# Nanobody substitutions at the surface of a glutaredoxin domain

The target is a glutaredoxin domain-containing protein from saccharomyceta.

Target sequence: MSAAKTKAQTLINENGVVVFSKSYCPYCTATKSTLKDAGAKFTVLELNEIVDDGPAIQNALVEISNQRTVPNVFIQGKHIGGNSDLQAKKAQLPALLKEAGAL

Starting nanobody, numbered sequentially along the chain: QVQLVESGGGVVQTGDSLMLSCTVSGHIDSNNAMGWFRQTPRKQREFVAAITSGGTFTIYGNSVKGRFTVSRDNAKNMVYLRMNSLKPEDTAVYFCAVGEGDYISSYSEKRYAYWGQGTQVTVSS

The two are predicted to dock like this:
């Protein structure tokens, strides 16, 4: 397993909510706003702002989740998907966050 | 209000190791990233390292990767920077910083809302 994949998987497993993001992406902003409005404690990795490790981590996320795009959202170690996937789960989000210990 | 105090700086020789500490006090949420930056006389402030709120994910500037290790002890509200194989180029004032939220970024100073006053590290050739 590559160092990037190990780092990404560790972050996913050890944090209740993780958003892999690019700071200029409107869908990433929308995802963060939705989580913030729900009262979530979440970790954001801004892939465009960690130059050397960012691309390697994004490539590793394809292996982990079958998704290259951002935002890439994980809750309690489970792949949620992108912004549209998160919005589709909005009604369940309070329960997901509580179960993840992320409130 | 949040206060950050760095300590552990000093004068060392090329090849030496040194550990910096940063004590975080005041009213701060538990969900925050922390980072280390450094300022040299000839250059703008440089990113050194960052660590997630949980302490399990770290990133480093290219000039220190493989030599420096950032860690944190959330029970003590402290963050550390262990610096190995020090070079004259590492001479700088080192600042710890705390983010508003748990955002990991290697070079965006704007992610960090609170800053310490710095501790001097001088590496003699």
């Amino acid at each position: 397993m590559s160092a990037a994949k190990t780092k990404a998987q560790t972050l996913i497993n050890e944090n209740g909510v993780v958003v892999f993001s690019k700071s200029y992406c409107p869908y990433c902003t929308a995802t963060k706003s939705t989580l913030k409005d729900a009262g979530a404690k979440f970790t954001v990795l801004e892939l465009n702002e960690i130059v050397d490790d960012g691309p390697a981590i994004q490539n590793a996320l394809v292996e982990i989740s079958n998704q290259r795009t951002v935002p890439n959202v994980f809750i309690q170690g489970k792949h949620i998907g992108g912004n549209s996937d998160l919005q589709a789960k909005k009604a369940q989000l309070p329960a997901l966050l509580k179960e993840a210990g992320a409130l | 209000q949040v206060q950050l105090v760095e300590s552990g700086g000093g004068v060392v020789q090329t090849g030496d190791s040194l550990m910096l500490s940063c004590t975080v006090s005041g009213h701060i949420d538990s969900n925050n990233a922390m980072g280390w930056f450094r300022q040299t006389p000839r250059k703008q402030r440089e990113f050194v390292a960052a660590i997630t709120s949980g302490g399990t994910f770290t990133i480093y500037g290219n000039s220190v990767k493989g030599r420096f290790t950032v860690s944190r002890d959330n029970a003590k509200n402290m963050v550390y920077l262990r610096m190995n194989s020090l070079k004259p180029e590492d001479t700088a004032v080192y600042f710890c910083a705390v983010g508003e939220g748990d955002y990991i970024s290697s070079y965006s100073e704007k992610r960090y809302a609170y800053w310490g006053q710095g501790t001097q590290v001088t590496v003699s050739s």

None of these binders has been made or assayed, and all structures and binding effects are computed predictions.

## CDR3 beside the target's Glu49

Step 1 introduces S105G into the starting nanobody, which serves as the first template. Its Ser105, in CDR3, rests against the target's Glu49 and hydrogen-bonds to it. Where this substitution is made, predicted affinity slips. Gly105 only grazes the target, and the binder also loses contacts from Asn62 to target Asp52 and from Arg111 to target Glu46. Removing the serine hydroxyl probably costs an interaction that nothing replaces.

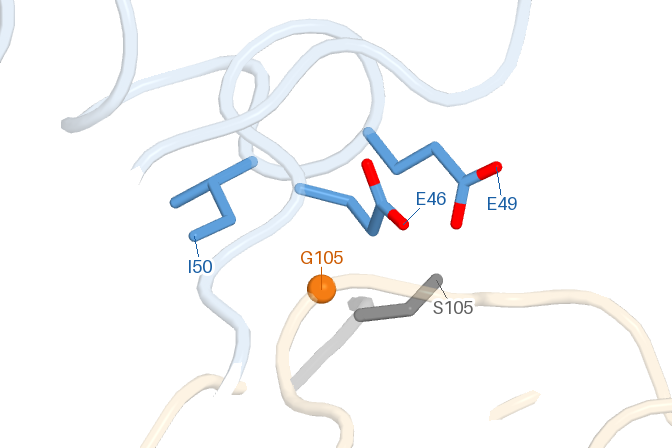
S105G is shown near target Glu46, Glu49 and Ile50, with the old side chain in gray, the new residue in orange and target residues in blue. The close-ups each come from a single predicted structure, whose polar contacts are dashed; the text follows the consensus of the predictions, so the two can differ.

Step 2 combines S105G with S106E. Next to Ser105, the binder's Ser106 hydrogen-bonds to the backbone of target Glu49 through both its main chain and its side chain. In the computational screen, the pair is predicted to strengthen binding, and it becomes the template. Glu106 keeps the main-chain bond and lies along Glu49, while binder Ser30 gains a hydrogen bond to target Lys41. Because S105G alone is unfavorable, the gain points to Glu106, at least alongside Gly105. Its longer side chain may cover enough surface to offset adding a negative charge beside an acidic loop.

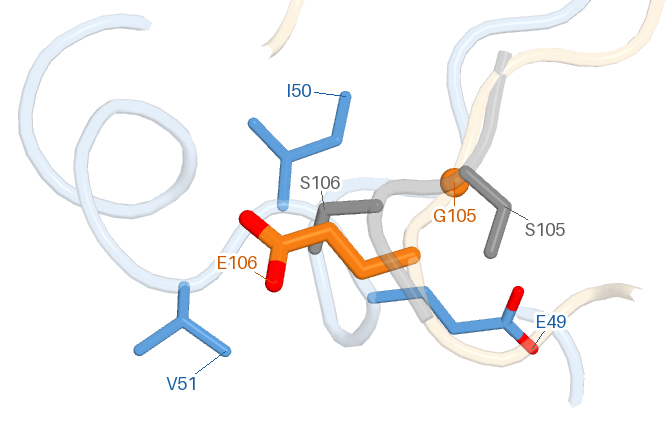
S106E and S105G are shown with target Glu49, Ile50 and Val51.

## CDR1 and CDR3 along the target's strand

Step 3 tests D102N. The binder's Asp102 sits against target Thr43, hydrogen-bonds to it and pairs backbone to backbone with Val44. The substitution is a predicted loss for binding. Asn102 makes the same contacts, so these do not explain the result. Since the two side chains are similar in shape, the negative charge may matter, either toward the target or in organizing CDR3.

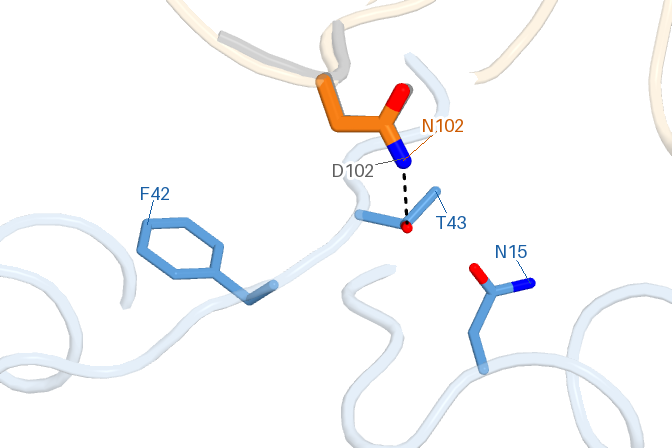
D102N is shown with target Asn15, Phe42 and Thr43.

Step 4 pairs N31E with I104R. In CDR1, Asn31 touches target Lys41 and hydrogen-bonds to the backbone of Phe42; in CDR3, Ile104 makes main-chain bonds to target Val44 and Glu46. When it comes to this pair, predicted binding gets far worse. The variant cannot be placed reliably on the target, so its contacts are unknown. Arginine may disrupt the strand pairing that a β-branched isoleucine favors, but N31E could also be responsible.

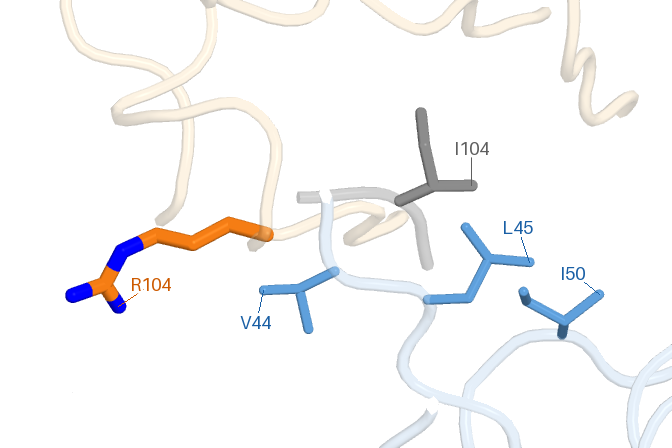
I104R is shown with target Val44, Leu45 and Ile50, with the variant laid onto the earlier design's pose.

Step 5 makes N31R and D102S, replacing the binder residues that contact target Lys41 and Phe42, and Thr43 and Val44, respectively. With both substitutions, the binder likely ranks far below the template. Arg31 still touches Lys41 but loses the bond to Phe42, and Ser102 touches Thr43 without any of the aspartate's hydrogen bonds. New contacts elsewhere, including a bond from binder Thr56 to target Glu14, do not compensate. Lost bonding along the strand and a positive charge beside Lys41 are plausible causes, though their shares cannot be separated.

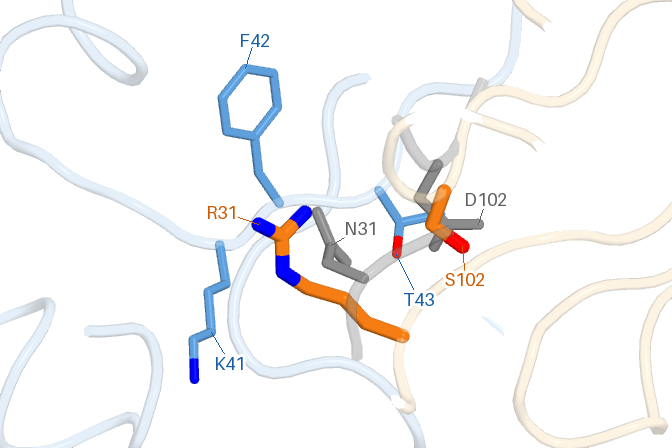
D102S and N31R are shown with target Lys41, Phe42 and Thr43.

## CDR2 and the CDR3 residue at 103

Step 6 combines G54K in CDR2 with Y103S in CDR3. The binder's Gly54 hardly reaches target Asn15, whereas Tyr103 leans on target Lys32 and Val44. The pair leaves the binder's predicted hold tighter than the template's, and both substitutions are carried forward. Lys54 only brushes target Glu14, Asn15 and Gly16, Ser103 has little contact with Val44 and Glu46, and binder Thr52 now meets target Thr43. These contacts explain little. The lysine may complement Glu14 at a distance, or losing the ring may let the binder settle differently; neither substitution is tested alone.

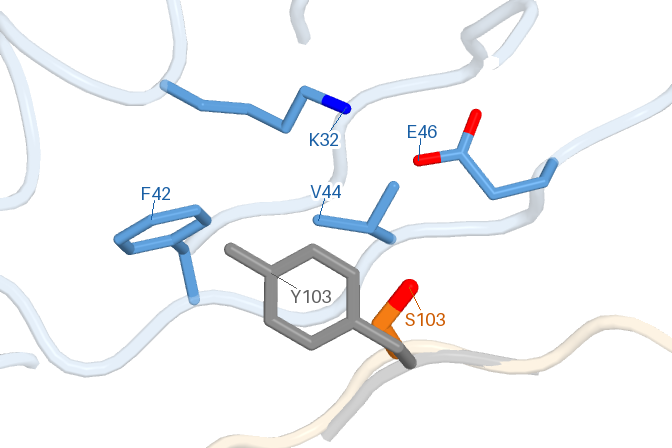
Y103S is shown with target Lys32, Phe42, Val44 and Glu46.

Step 7 tests F57T. The binder's Phe57, in CDR2, fits against Lys7 and Ile57 of the target's helices and Leu45 of its strand. Where threonine is substituted, predicted affinity falls steeply. Thr57 touches target Lys7 and Leu11 but no longer reaches Leu45 or Ile57, and neighboring binder Thr56 loses its bond to target Asn15. A small polar side chain probably leaves this largely hydrophobic patch underfilled.

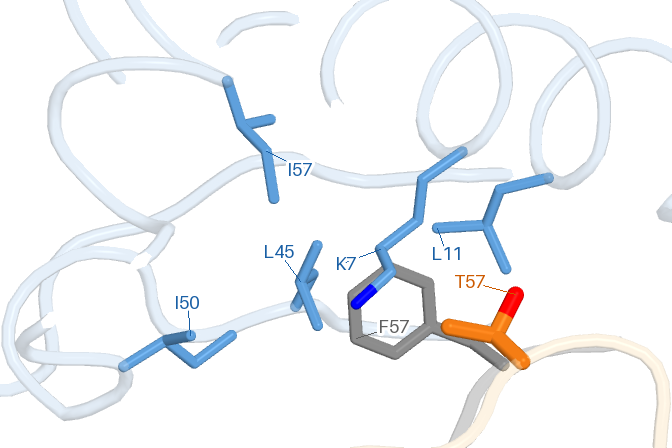
F57T is shown with target Lys7, Leu11, Leu45, Ile50 and Ile57.

## CDR3 at the target's acidic loop

Step 8 introduces S108G at a binder serine that makes only marginal contact with target Glu49. The computation predicts stronger binding, and the variant becomes the template. The backbones of Gly108 and Tyr107 now both hydrogen-bond to Glu49, and framework Lys65 comes to rest against target Asp52. Glycine tolerates backbone angles that other residues disfavor, which may let the loop turn its amide groups toward the carboxylate.

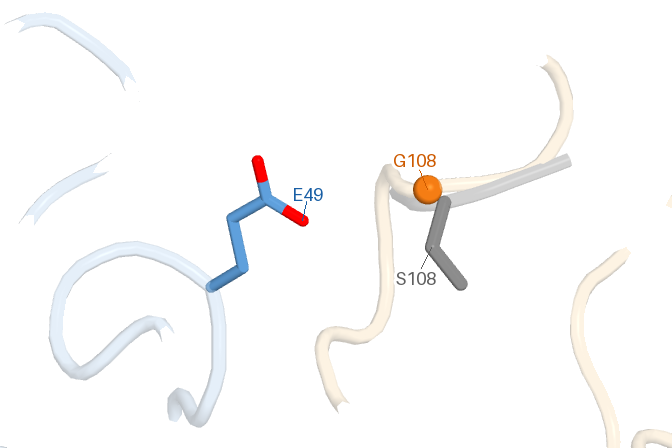
S108G is shown with target Glu49.

Step 9 pairs Y107S with R111K. The binder's Tyr107 lies against target Glu49 and bonds to it through the backbone, while Arg111 forms a salt bridge with the same residue. The pair is a loss for binding in the model. Ser107 still touches and hydrogen-bonds to Glu49, and Lys111 keeps the salt bridge, but the Gly108 backbone bond disappears. One or both substitutions may disturb the loop's fit around Glu49.

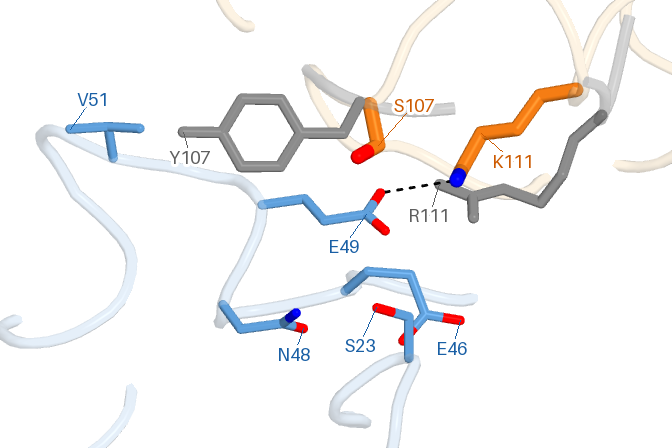
Y107S and R111K are shown with target Ser23, Glu46, Asn48, Glu49 and Val51.

Step 10 tests E106F. In this template, the binder's Glu106 pairs with the main chain of target Glu49, contacts Glu49 and Val51, and hydrogen-bonds to the Val51 backbone. With phenylalanine here, modelled binding gets much worse. Phe106 keeps the main-chain pairing and adds contact with target Ile50, but the bond to Val51 is gone, as is binder Tyr107's bond to Glu49. Extra hydrophobic contact apparently cannot replace a polar group that reaches the loop's backbone.

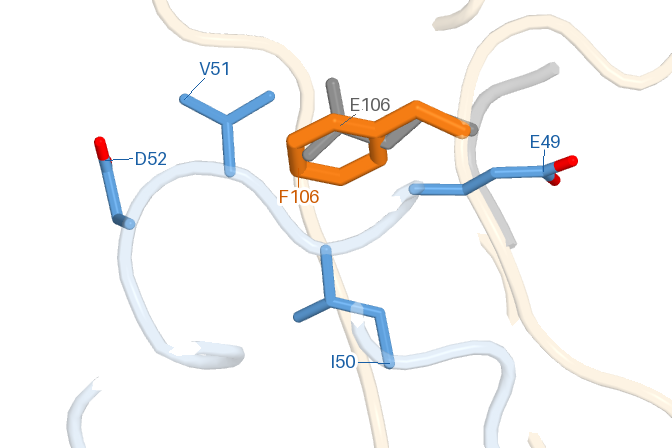
E106F is shown with target Glu49, Ile50, Val51 and Asp52.

## CDR3 across the strand and loop

Step 11 combines D102N with E106S, replacing the binder's Asp102 at target Thr43 and Val44 and its Glu106 at Glu49 and Val51. This binder is expected to rank far below the template. Asn102 again keeps the aspartate's contacts. Ser106 bonds to Glu49 but does not reach Val51, and binder Gly108 loses its bond to Glu49. The drop exceeds that of D102N alone on an earlier template, suggesting that the shorter side chain at 106 adds to the cost.

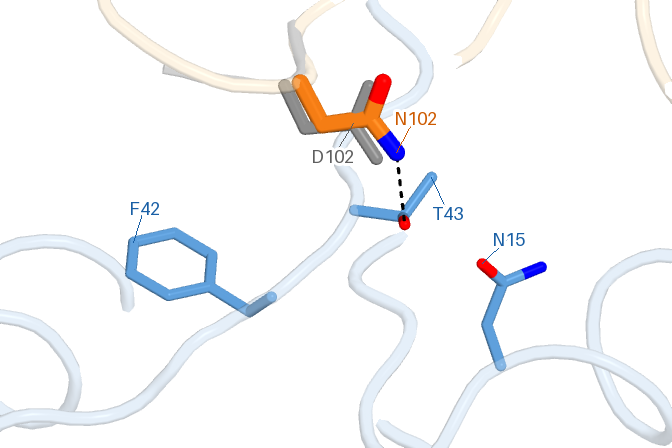
D102N is shown with target Asn15, Phe42 and Thr43.

Step 12 makes D102F, putting a ring in place of the carboxylate that hydrogen-bonds to target Thr43. The substitution leaves the modelled hold much looser than the template's. Phe102 retains contact with Thr43 and main-chain pairing with Val44, but cannot make the side-chain bond. Binder Ser30, Thr52 and Thr56 also lose contacts with target Lys41, Thr43 and Leu11, respectively. The ring likely removes both the charge and the polar bond while shifting neighboring loops.

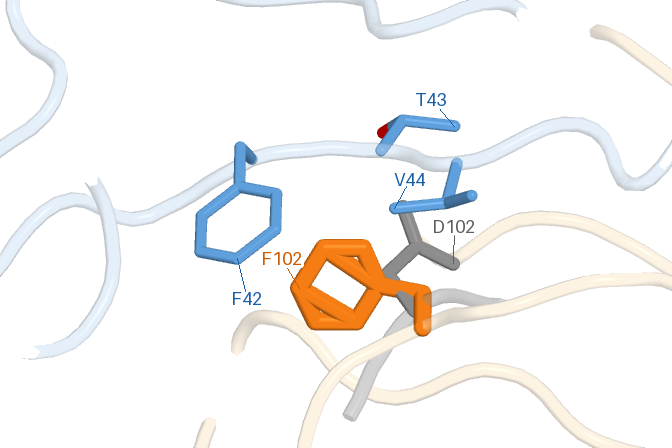
D102F is shown with target Phe42, Thr43 and Val44.

Step 13 pairs E106L with Y107K. Both original binder residues contact target Glu49, and Glu106 also reaches Val51. Where these substitutions are made, computed affinity drops sharply. Leu106 and Lys107 keep their backbone bonds to Glu49, but the Val51 contacts vanish and the lysine forms no salt bridge. Binder Thr56 also loses contact with target Thr10 and Leu11. The result fits a need for glutamate at 106, although Lys107 may contribute.

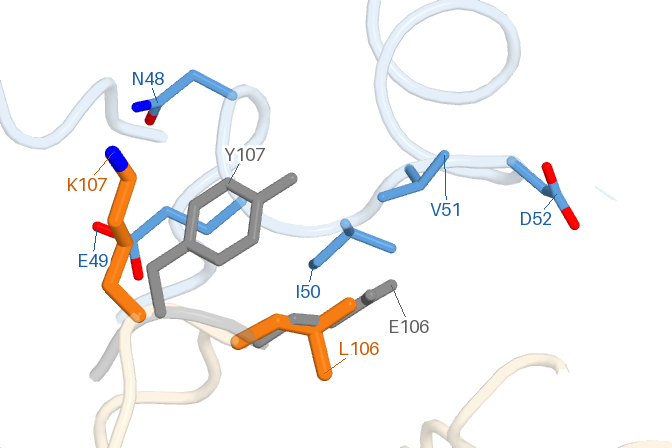
E106L and Y107K are shown with target Asn48, Glu49, Ile50, Val51 and Asp52.

Step 14 combines I104R with Y107V. The binder's Ile104 pairs with the backbone of target Val44 and Glu46, and Tyr107 lies against Glu49. The screen predicts greatly weakened binding, with no dependable bound arrangement from which to read contacts. I104R is shared with step 4, which ends the same way. Arginine at 104 is therefore the likelier cause, though it is never tested alone.

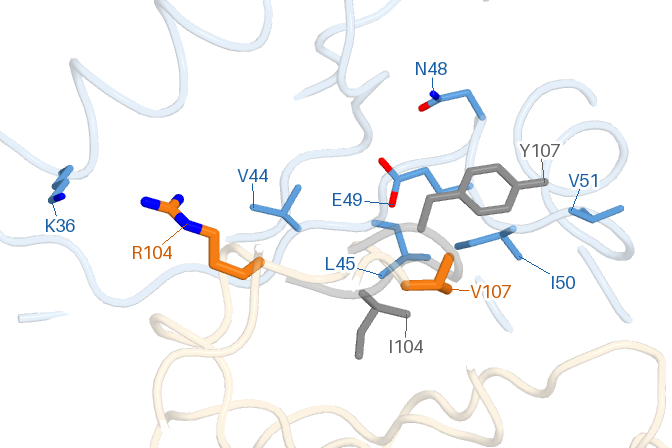
I104R and Y107V are shown with target Lys36, Val44, Leu45, Asn48, Glu49, Ile50 and Val51, with the variant laid onto the earlier design's pose.

Step 15 makes Y107Q and R111Y, replacing the binder's ring against target Glu49 and its salt bridge to that residue. Together they are a predicted loss for binding. Gln107 keeps the tyrosine's contacts, while Tyr111 touches target Glu46 and hydrogen-bonds to Glu49. Binder Lys110 takes over the salt bridge, but Gly108 loses its backbone bond. As in step 9, a salt bridge alone seems insufficient when the loop's fit around Glu49 changes.

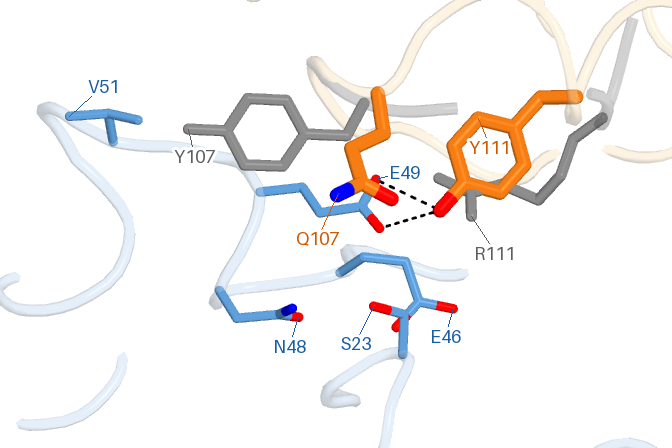
R111Y and Y107Q are shown with target Ser23, Glu46, Asn48, Glu49 and Val51.

Step 16 pairs D102N with Y107L, at the binder positions facing target Thr43 and Val44, and Glu49, respectively. For this pair, predicted binding gets worse. Both new residues preserve their predecessors' contacts, but binder Thr52 loses contact with target Thr43, and Thr56 with Thr10 and Leu11. D102N alone gives a comparable decline in step 3, so the result says little about leucine at 107.

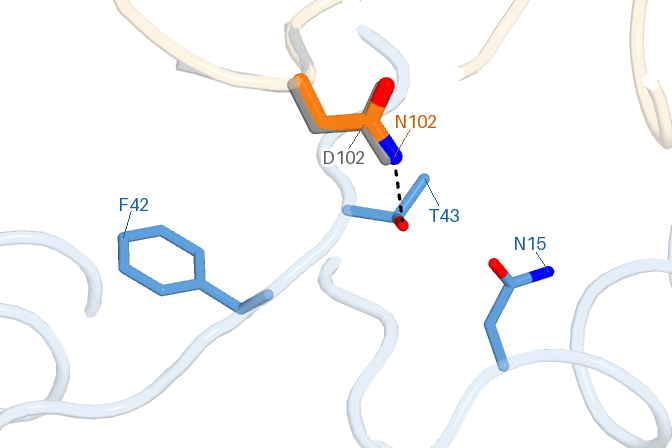
D102N is shown with target Asn15, Phe42 and Thr43.

## CDR2 against the target's helices

Step 17 combines S53Y with F57W. The binder's Ser53 just grazes target Thr43, while Phe57 sits against target Lys7, Leu45 and Ile57. With these substitutions, the binder likely ranks far below the template. Tyr53 finds no consistent partner, whereas Trp57 keeps the phenylalanine's contacts and adds target Ala8 and Leu11. Meanwhile, binder Ser30 and Asn31 lose their bonds to target Lys41 and Phe42, and Thr56 loses contact with Glu14. The added bulk at either position may push CDR1 and CDR2 out of place.

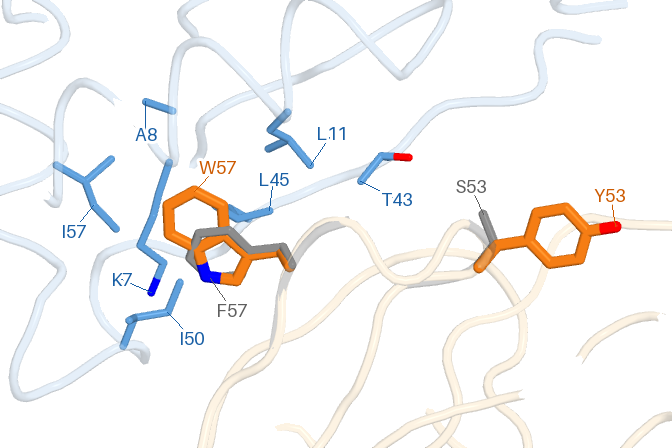
F57W and S53Y are shown with target Lys7, Ala8, Leu11, Thr43, Leu45, Ile50 and Ile57.

## The interface as a whole

The best design overall is the template from step 8, carrying G54K, Y103S, S105G, S106E and S108G. It is predicted to bind far better than the starting nanobody, and its interface is modelled with confidence.

Final sequence: QVQLVESGGGVVQTGDSLMLSCTVSGHIDSNNAMGWFRQTPRKQREFVAAITSKGTFTIYGNSVKGRFTVSRDNAKNMVYLRMNSLKPEDTAVYFCAVGEGDSIGEYGEKRYAYWGQGTQVTVSS

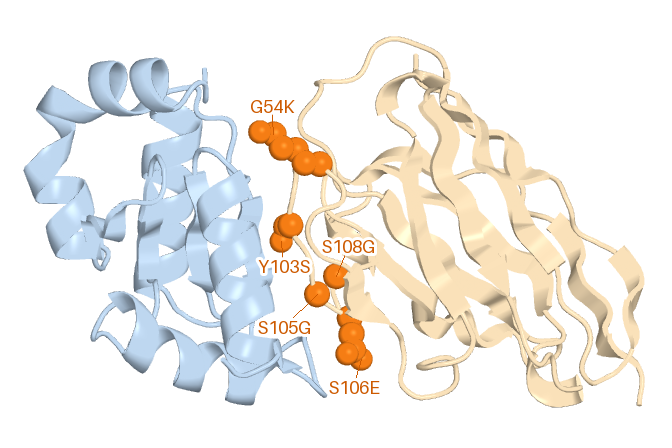
The whole final complex is shown with the target in pale blue, the binder in pale orange and the side chains that differ from the start as orange spheres.

The predictions favor a CDR3 that pairs with the target's strand at Val44 and Glu46 and then wraps around Glu49. Along the strand, they favor aspartate at binder position 102, facing target Thr43, over even the similar asparagine. Isoleucine at 104 is best retained, although the evidence comes only from paired substitutions. At the target's acidic loop, they favor a long polar glutamate at 106 that reaches the Val51 backbone, and glycine at 108 for backbone bonding to Glu49. Tyr107 and the Arg111 salt bridge complete that arrangement, but their individual contributions remain unresolved.

Outside CDR3, the predictions favor phenylalanine at binder position 57 for the patch formed by target Lys7, Leu45 and Ile57, with binder Thr56 against the helix and the small polar Ser30 and Asn31 bonding to target Lys41 and Phe42. Lys54 and Ser103 are supported only as a pair, and Gly105 only alongside Glu106.

The predictions disfavor neutral residues at 102, hydrophobic or short ones at 106, and a small polar one at 57. Variants with arginine at 104, a charge at 31, or larger rings at both 53 and 57 also fare poorly. On this target, added bulk appears less valuable than preserving the hydrogen bonds along the strand and around Glu49.